The nanobody covered a mostly helical patch of its target, edged by loops, one of them at the chain's C-terminal end. The patch was mixed in character, with an acidic side chain and small polar groups beside aromatic and aliphatic ones. The target was a cullin neddylation domain-containing protein from the plant Kingdonia uniflora, and the sequence used may be a single domain of it. Every structure and every outcome below was computed; no binding measurement supports them.

Target sequence: MDFFEFNSKFTHTRTELKTPLLLTEEERWDKKTRIFEFINQNKTSEIDAMIIKVMKNHKVLAHQQLAKCVIELSKTFQPDEETIKKRIESLIEHRYMRRDELNDRKYWYVP

Starting nanobody sequence: QVQLVESGGGLVQAGGSLRLSCAASESISSLYAMGWFRQAPGPEREFVATIIISAGLTYYRNSVKGRFTISRDNAKNTVYLQMNNMKPEDTAVYYCAALRRPGIPRAESYDYWGQGTQVTVSS

Residues are numbered sequentially along each chain. In the starting model, the binder's CDR1 residue Tyr32 hydrogen-bonded to the target's Asp48 and lay against Asp48 and Tyr96. From CDR2, Ile52 and Leu57 met target Thr44, Ile52 also touched Ser45, Ser54 sat against His94, and Tyr59 reached Asn42. From CDR3, Arg101 rested on target Tyr96 and Pro111 while its side chain hydrogen-bonded to the backbone of Val110. Pro102 filled a space between target Asp48, Ile52 and Tyr96, and Ile104 lay on Ala49. The backbones of Tyr32 and Arg100 also hydrogen-bonded to Tyr96. This design was the first baseline.

### Leucine 31 to phenylalanine, serine 54 to histidine

This pair of swaps, in CDR1 and CDR2, was predicted to be beneficial, and the variant became the baseline. Residue 54 stayed against target His94, where histidine probably offered a broader, aromatic surface than serine. Phe31 touched target Tyr96 only lightly, as Leu31 had. The pose shifted and binder Ile52 lost its contact with Thr44, so the gain cannot be assigned to either swap alone.

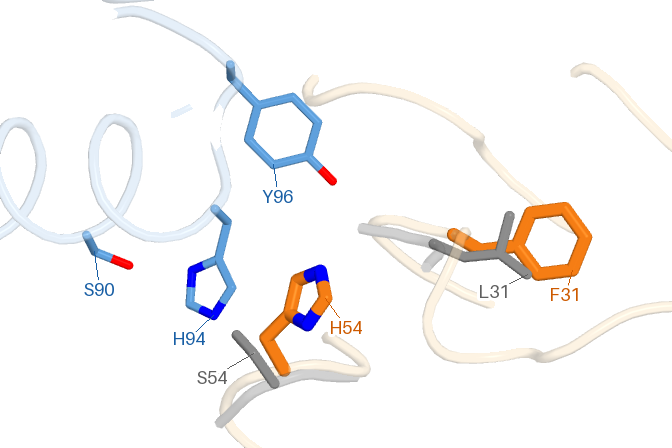
Serine 54 to histidine and leucine 31 to phenylalanine near target Ser90, His94 and Tyr96, with the old side chains gray, the new ones orange and the target blue. The close-ups each come from a single predicted structure, whose polar contacts are dashed; the text goes by what most predictions agree on, which may be fewer bonds.

### Tyrosine 32 to glutamine, isoleucine 104 to aspartate

Computed binding went down sharply, and the baseline was kept. Tyr32 had combined a hydrogen bond to target Asp48 with contact against Tyr96, while Ile104 had only grazed Ala49. The variant's binding pose was too uncertain to compare contacts. Glutamine is polar but has no aromatic ring, which may have mattered; aspartate also placed a negative charge in an acidic neighborhood.

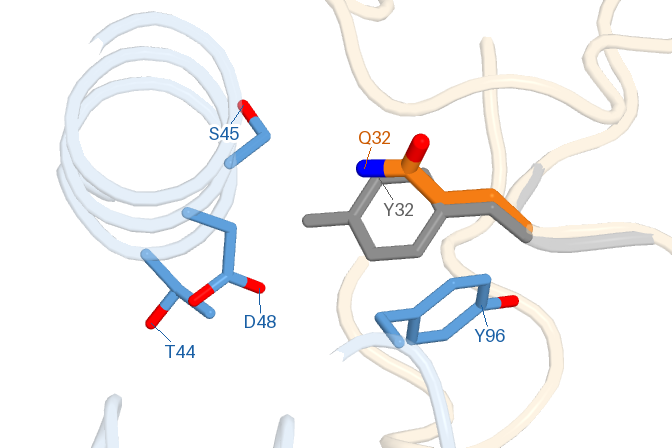
Tyrosine 32 to glutamine, laid onto the baseline pose, beside target Thr44, Ser45, Asp48 and Tyr96.

### Isoleucine 52 to aspartate, histidine 54 to leucine

These two CDR2 swaps were computed to be highly unfavorable, so the baseline stood. Before them, binder Ile52 lightly touched target Ser45 and His54 lay against His94. No reliable pose emerged afterward. One plausible reason is that aspartate brought a negative charge toward a surface already carrying acidic residues, but the contribution of leucine 54 could not be separated.

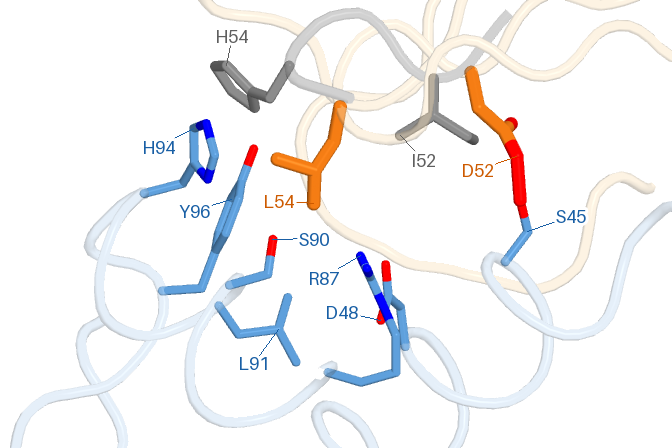
Histidine 54 to leucine and isoleucine 52 to aspartate near target Ser45, Asp48, His94 and Tyr96.

### Histidine 54 to serine, leucine 99 to glutamine

The modelled interaction got weaker, and the baseline did not change. Ser54 still met target His94, but with a smaller side chain, which probably gave less contact surface. Residue 99, in CDR3, had no steady target contact before or after. Its swap could have acted indirectly, and the shifted pose leaves the two effects entangled.

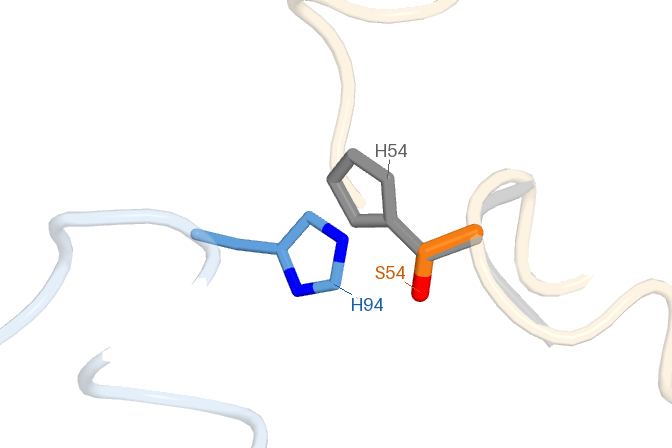
Histidine 54 to serine at target His94, with the old binder laid onto the new pose.

### Arginine 101 to methionine, isoleucine 104 to arginine

The predicted effect was strongly negative, and the baseline was retained. Arg101 had rested on target Tyr96 and Pro111 and hydrogen-bonded to the Val110 backbone. Met101 touched Tyr96 and Tyr109 but made no such bond, as expected of a nonpolar side chain. Arg104 gained a salt bridge to target Glu46, yet this evidently did not rescue the variant in the calculation.

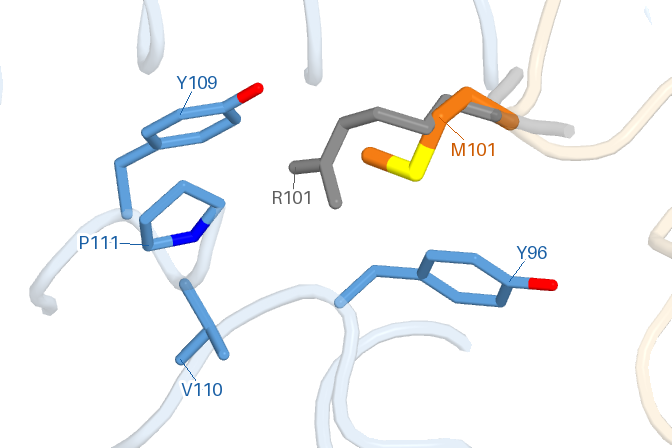
Arginine 101 to methionine among target Tyr96, Tyr109, Val110 and Pro111.

### Tyrosine 32 to leucine, arginine 101 to isoleucine

Together, these swaps were predicted to be severely deleterious, leaving the baseline in place. They replaced the side chains that hydrogen-bonded to target Asp48 and to the backbone of Val110. Leucine and isoleucine cannot form side-chain hydrogen bonds, a likely handicap at both positions. The variant had no dependable pose, so the new contacts remain unknown.

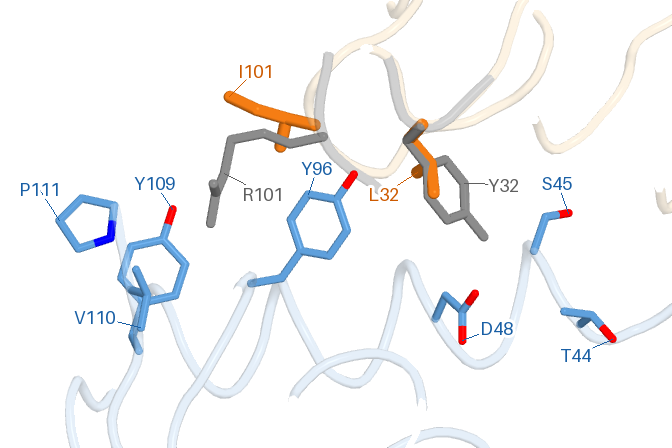
Tyrosine 32 to leucine and arginine 101 to isoleucine, laid onto the baseline pose, near target Asp48, Tyr96, Val110 and Pro111.

### Isoleucine 52 to glutamine, isoleucine 104 to glutamine

This double swap was predicted to be neutral, and the baseline was not replaced. Gln52 hydrogen-bonded to target Ser45, which Ile52 had only grazed. Gln104 made slight contact with Glu46 and Ala49. The new polar contact may have offset the loss of greasy surface, although the pose also moved.

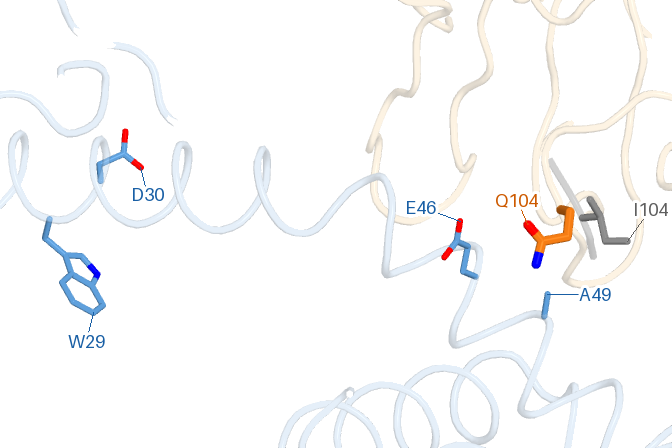
Isoleucine 104 to glutamine near target Trp29, Asp30, Glu46 and Ala49.

### Arginine 101 to glutamine, proline 105 to threonine

Computed binding fell by a large margin, and the baseline remained. Glutamine can hydrogen-bond, but it is shorter than arginine and uncharged, so it may not have replaced Arg101's combined contacts with target Tyr96, Pro111 and the Val110 backbone. Pro105 had no steady target contact. The variant's pose was unreliable, and the part played by threonine is unclear.

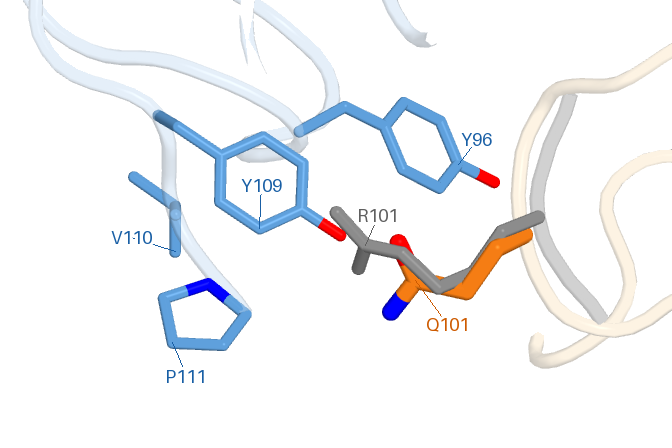
Arginine 101 to glutamine, laid onto the baseline pose, near target Tyr96, Tyr109, Val110 and Pro111.

### Tyrosine 32 to arginine, proline 102 to arginine

The pair was computed to be strongly unfavorable and was not carried forward. Tyr32 had met target Asp48 and Tyr96, and Pro102 had fitted against Asp48, Ile52 and Tyr96. Arginine's positive charge could in principle attract Asp48, but two long, charged side chains probably suited this partly greasy area poorly. No trustworthy pose was available to test that idea.

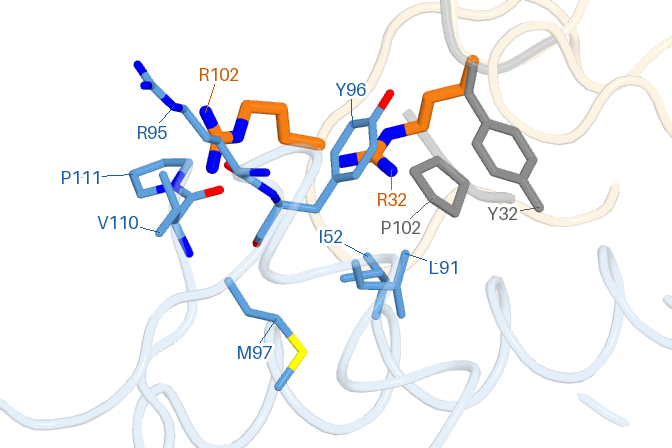
Tyrosine 32 to arginine and proline 102 to arginine, laid onto the baseline pose, near target Ile52, Leu91, Tyr96 and Pro111.

### Phenylalanine 31 to leucine, tyrosine 32 to histidine

The modelled interaction became much weaker, and the baseline held. Leu31 restored the starting residue at a position with only slight contact to target Tyr96. Histidine 32 kept an aromatic ring but was smaller than tyrosine and lacked its phenol group, a possible reason for the drop. The pose was too uncertain to show which contacts survived.

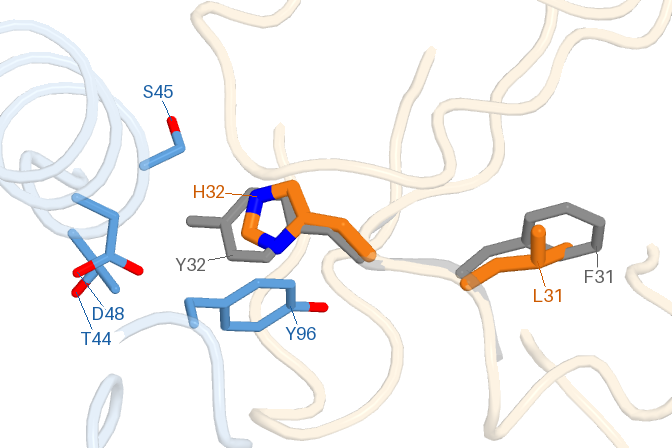
Tyrosine 32 to histidine and phenylalanine 31 to leucine, laid onto the baseline pose, near target Asp48 and Tyr96.

### Tyrosine 59 to serine, isoleucine 104 to leucine

The predicted effect was positive, and this variant became the new baseline. Tyr59 had hydrogen-bonded to target Asn42 and to the backbone of Ser45; Ser59 instead lay against Gln41. Leu104 rested on Glu46, whereas Ile104 had only grazed Ala49. The fuller contact by leucine may have helped, but the pose shifted and the lost tyrosine contacts do not themselves explain an improvement.

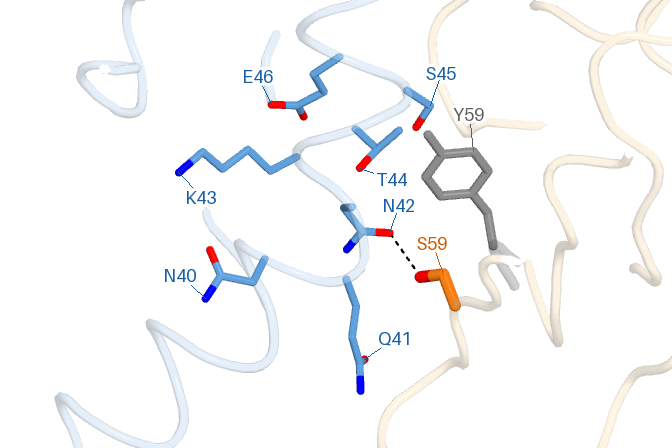
Tyrosine 59 to serine near target Gln41, Asn42, Thr44 and Ser45.

### Isoleucine 52 to asparagine, arginine 101 to isoleucine, glycine 103 to methionine, proline 105 to leucine

This four-part variant was predicted to be far less favorable, so the baseline persisted. Asn52 lost binder Ile52's contacts with target Thr44 and Ser45. Ile101 lost the side-chain hydrogen bonds to Tyr109 and the Val110 backbone, keeping only slight contacts. Leu105 gained contact with Ser45, while Met103 merely skimmed Ala49. Loss of arginine's polar hold probably contributed, but four simultaneous swaps prevent firm attribution.

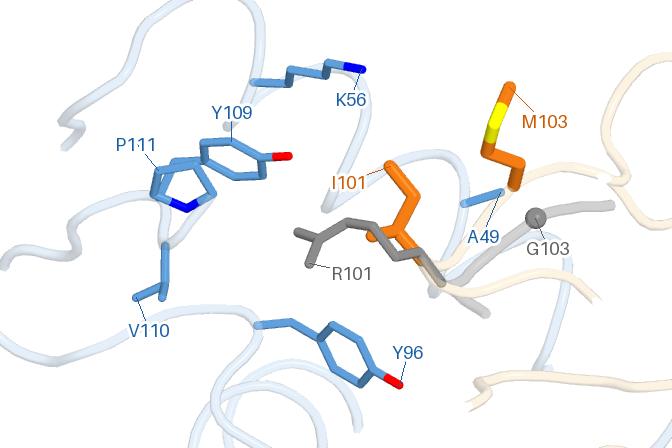
Arginine 101 to isoleucine and glycine 103 to methionine near target Ala49, Tyr96, Tyr109 and Val110.

### Histidine 54 to serine, alanine 55 to glycine, serine 59 to tyrosine, leucine 99 to glutamine

Computed binding went down, and the baseline was kept. Ser54 still met target His94 but lost the hydrogen bond that His54 had made to Tyr96. Tyr59 regained contact with Asn42 while touching Gln41. Residues 55 and 99 had no steady target contact in either model. The smaller, less versatile side chain at 54 may have contributed, though the combination isolates no cause.

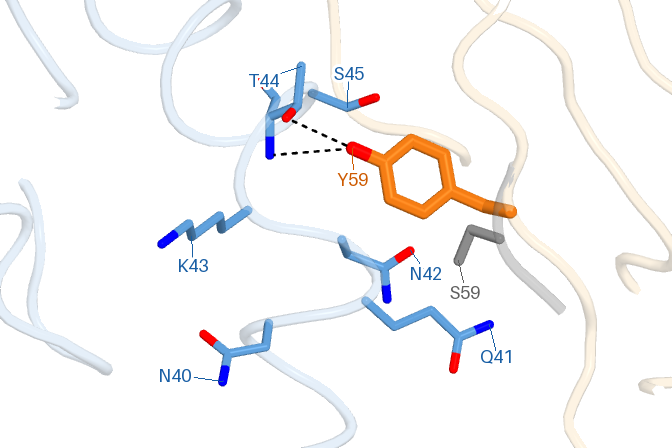
Serine 59 to tyrosine near target Gln41, Asn42, Thr44 and Ser45.

### Leucine 57 to tyrosine, leucine 99 to glutamine

The predicted effect was strongly negative, and the baseline was unchanged. Tyr57 retained contact with target Thr44 and added Gln41, so the local contacts do not explain the result. Gln99 remained away from the target. Replacing a greasy side chain there with a polar one may have disturbed the binder itself, but the model does not establish this.

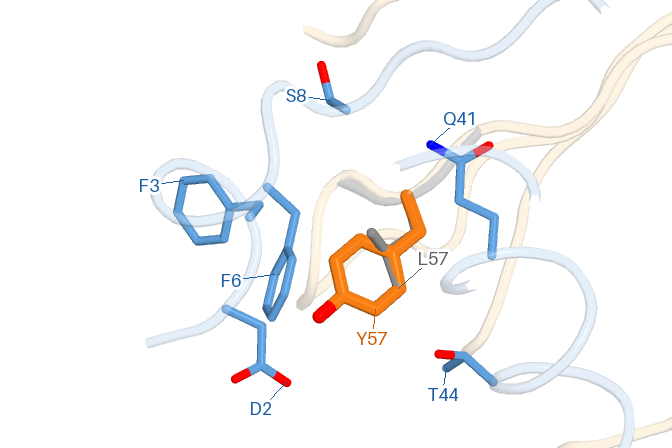
Leucine 57 to tyrosine near target Phe3, Phe6, Gln41 and Thr44, with the old binder laid onto the new pose.

### Tyrosine 32 to arginine, arginine 106 to serine

This pair was predicted to be highly deleterious and was set aside in favor of the baseline. Arg32 replaced the tyrosine that contacted target Asp48 and Tyr96; without an aromatic ring, it probably could not reproduce both interactions. Arg106 had no steady target contact, so any effect of Ser106 would have been indirect. The variant's pose was not dependable.

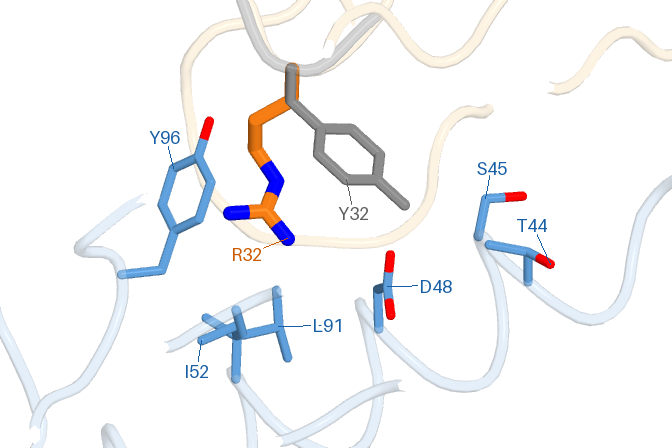
Tyrosine 32 to arginine, laid onto the baseline pose, near target Asp48, Ile52, Leu91 and Tyr96.

### Serine 30 to aspartate, alanine 55 to glycine, leucine 57 to tyrosine, serine 109 to tyrosine

The four swaps together were computed to be favorable, and the variant became the baseline. Tyr57 maintained Leu57's contact with target Thr44, while residues 30, 55 and 109 had no steady target contact before or after. His54, itself unchanged, gained a hydrogen bond to His94. That bond may have helped, but the contacts do not show which swap was responsible.

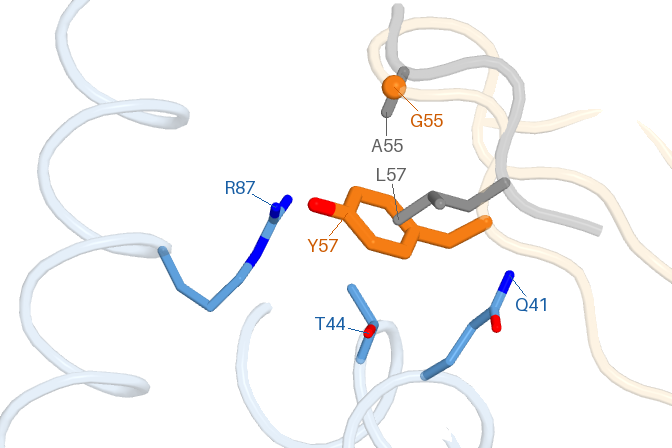
Leucine 57 to tyrosine and alanine 55 to glycine near target Gln41, Thr44 and Arg87.

### The overall best design and its lessons

The last variant was the best overall, with a large predicted improvement over the starting design and a moderately confident interface.

Final nanobody sequence: QVQLVESGGGLVQAGGSLRLSCAASESISDFYAMGWFRQAPGPEREFVATIIIHGGYTSYRNSVKGRFTISRDNAKNTVYLQMNNMKPEDTAVYYCAALRRPGLPRAEYYDYWGQGTQVTVSS

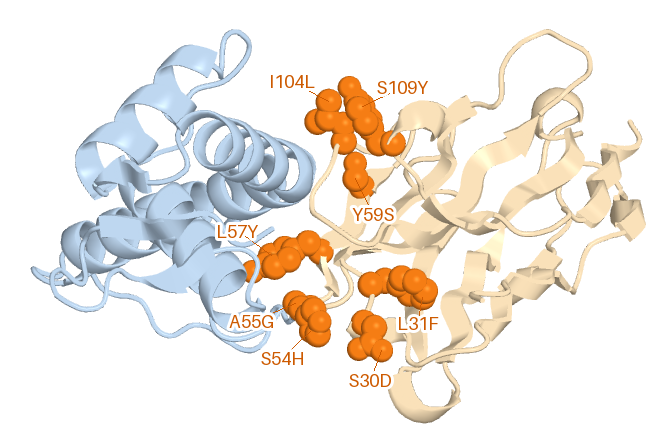
The complete final complex, with the target pale blue, the binder pale orange and the side chains changed from the start shown as orange spheres.

For this target, the predictions favored a binder anchored by Tyr32 and Arg101. Tyr32 paired an aromatic surface with a hydrogen bond to target Asp48; glutamine, leucine, arginine and histidine all accompanied large predicted losses. Arg101 joined contact with Tyr96 and Pro111 to a hydrogen bond with the Val110 backbone, and methionine, isoleucine and glutamine fared equally poorly. Every one of these variants carried another swap, so the pattern is suggestive rather than isolated.

Pro102 offered a compact surface to target Asp48, Ile52, Leu91 and Tyr96. Its only replacement, arginine, was tested alongside a change at Tyr32, so the case for proline is weaker. At 54, histidine was favored beside target His94, while serine and leucine appeared in weaker variants.

Binder position 52 accepted isoleucine or, in one neutral pair, glutamine; aspartate and asparagine occurred in much poorer combinations. At 104, leucine appeared in the improved designs and glutamine was tolerated, whereas aspartate and arginine came with large losses. A medium-sized, uncharged side chain therefore seemed the safer choice at both positions.

Around Thr44, Tyr57 was compatible with the best prediction, but its earlier failure beside Gln99 showed that context mattered. Leu99 was worth preserving provisionally, since all three variants with glutamine there were predicted to be weaker. Serine at 59 was compatible with the best design despite making fewer contacts than tyrosine. Overall, the predictions favored keeping the Tyr32 and Arg101 anchors, using histidine at 54, and avoiding acidic side chains at 52 and 104.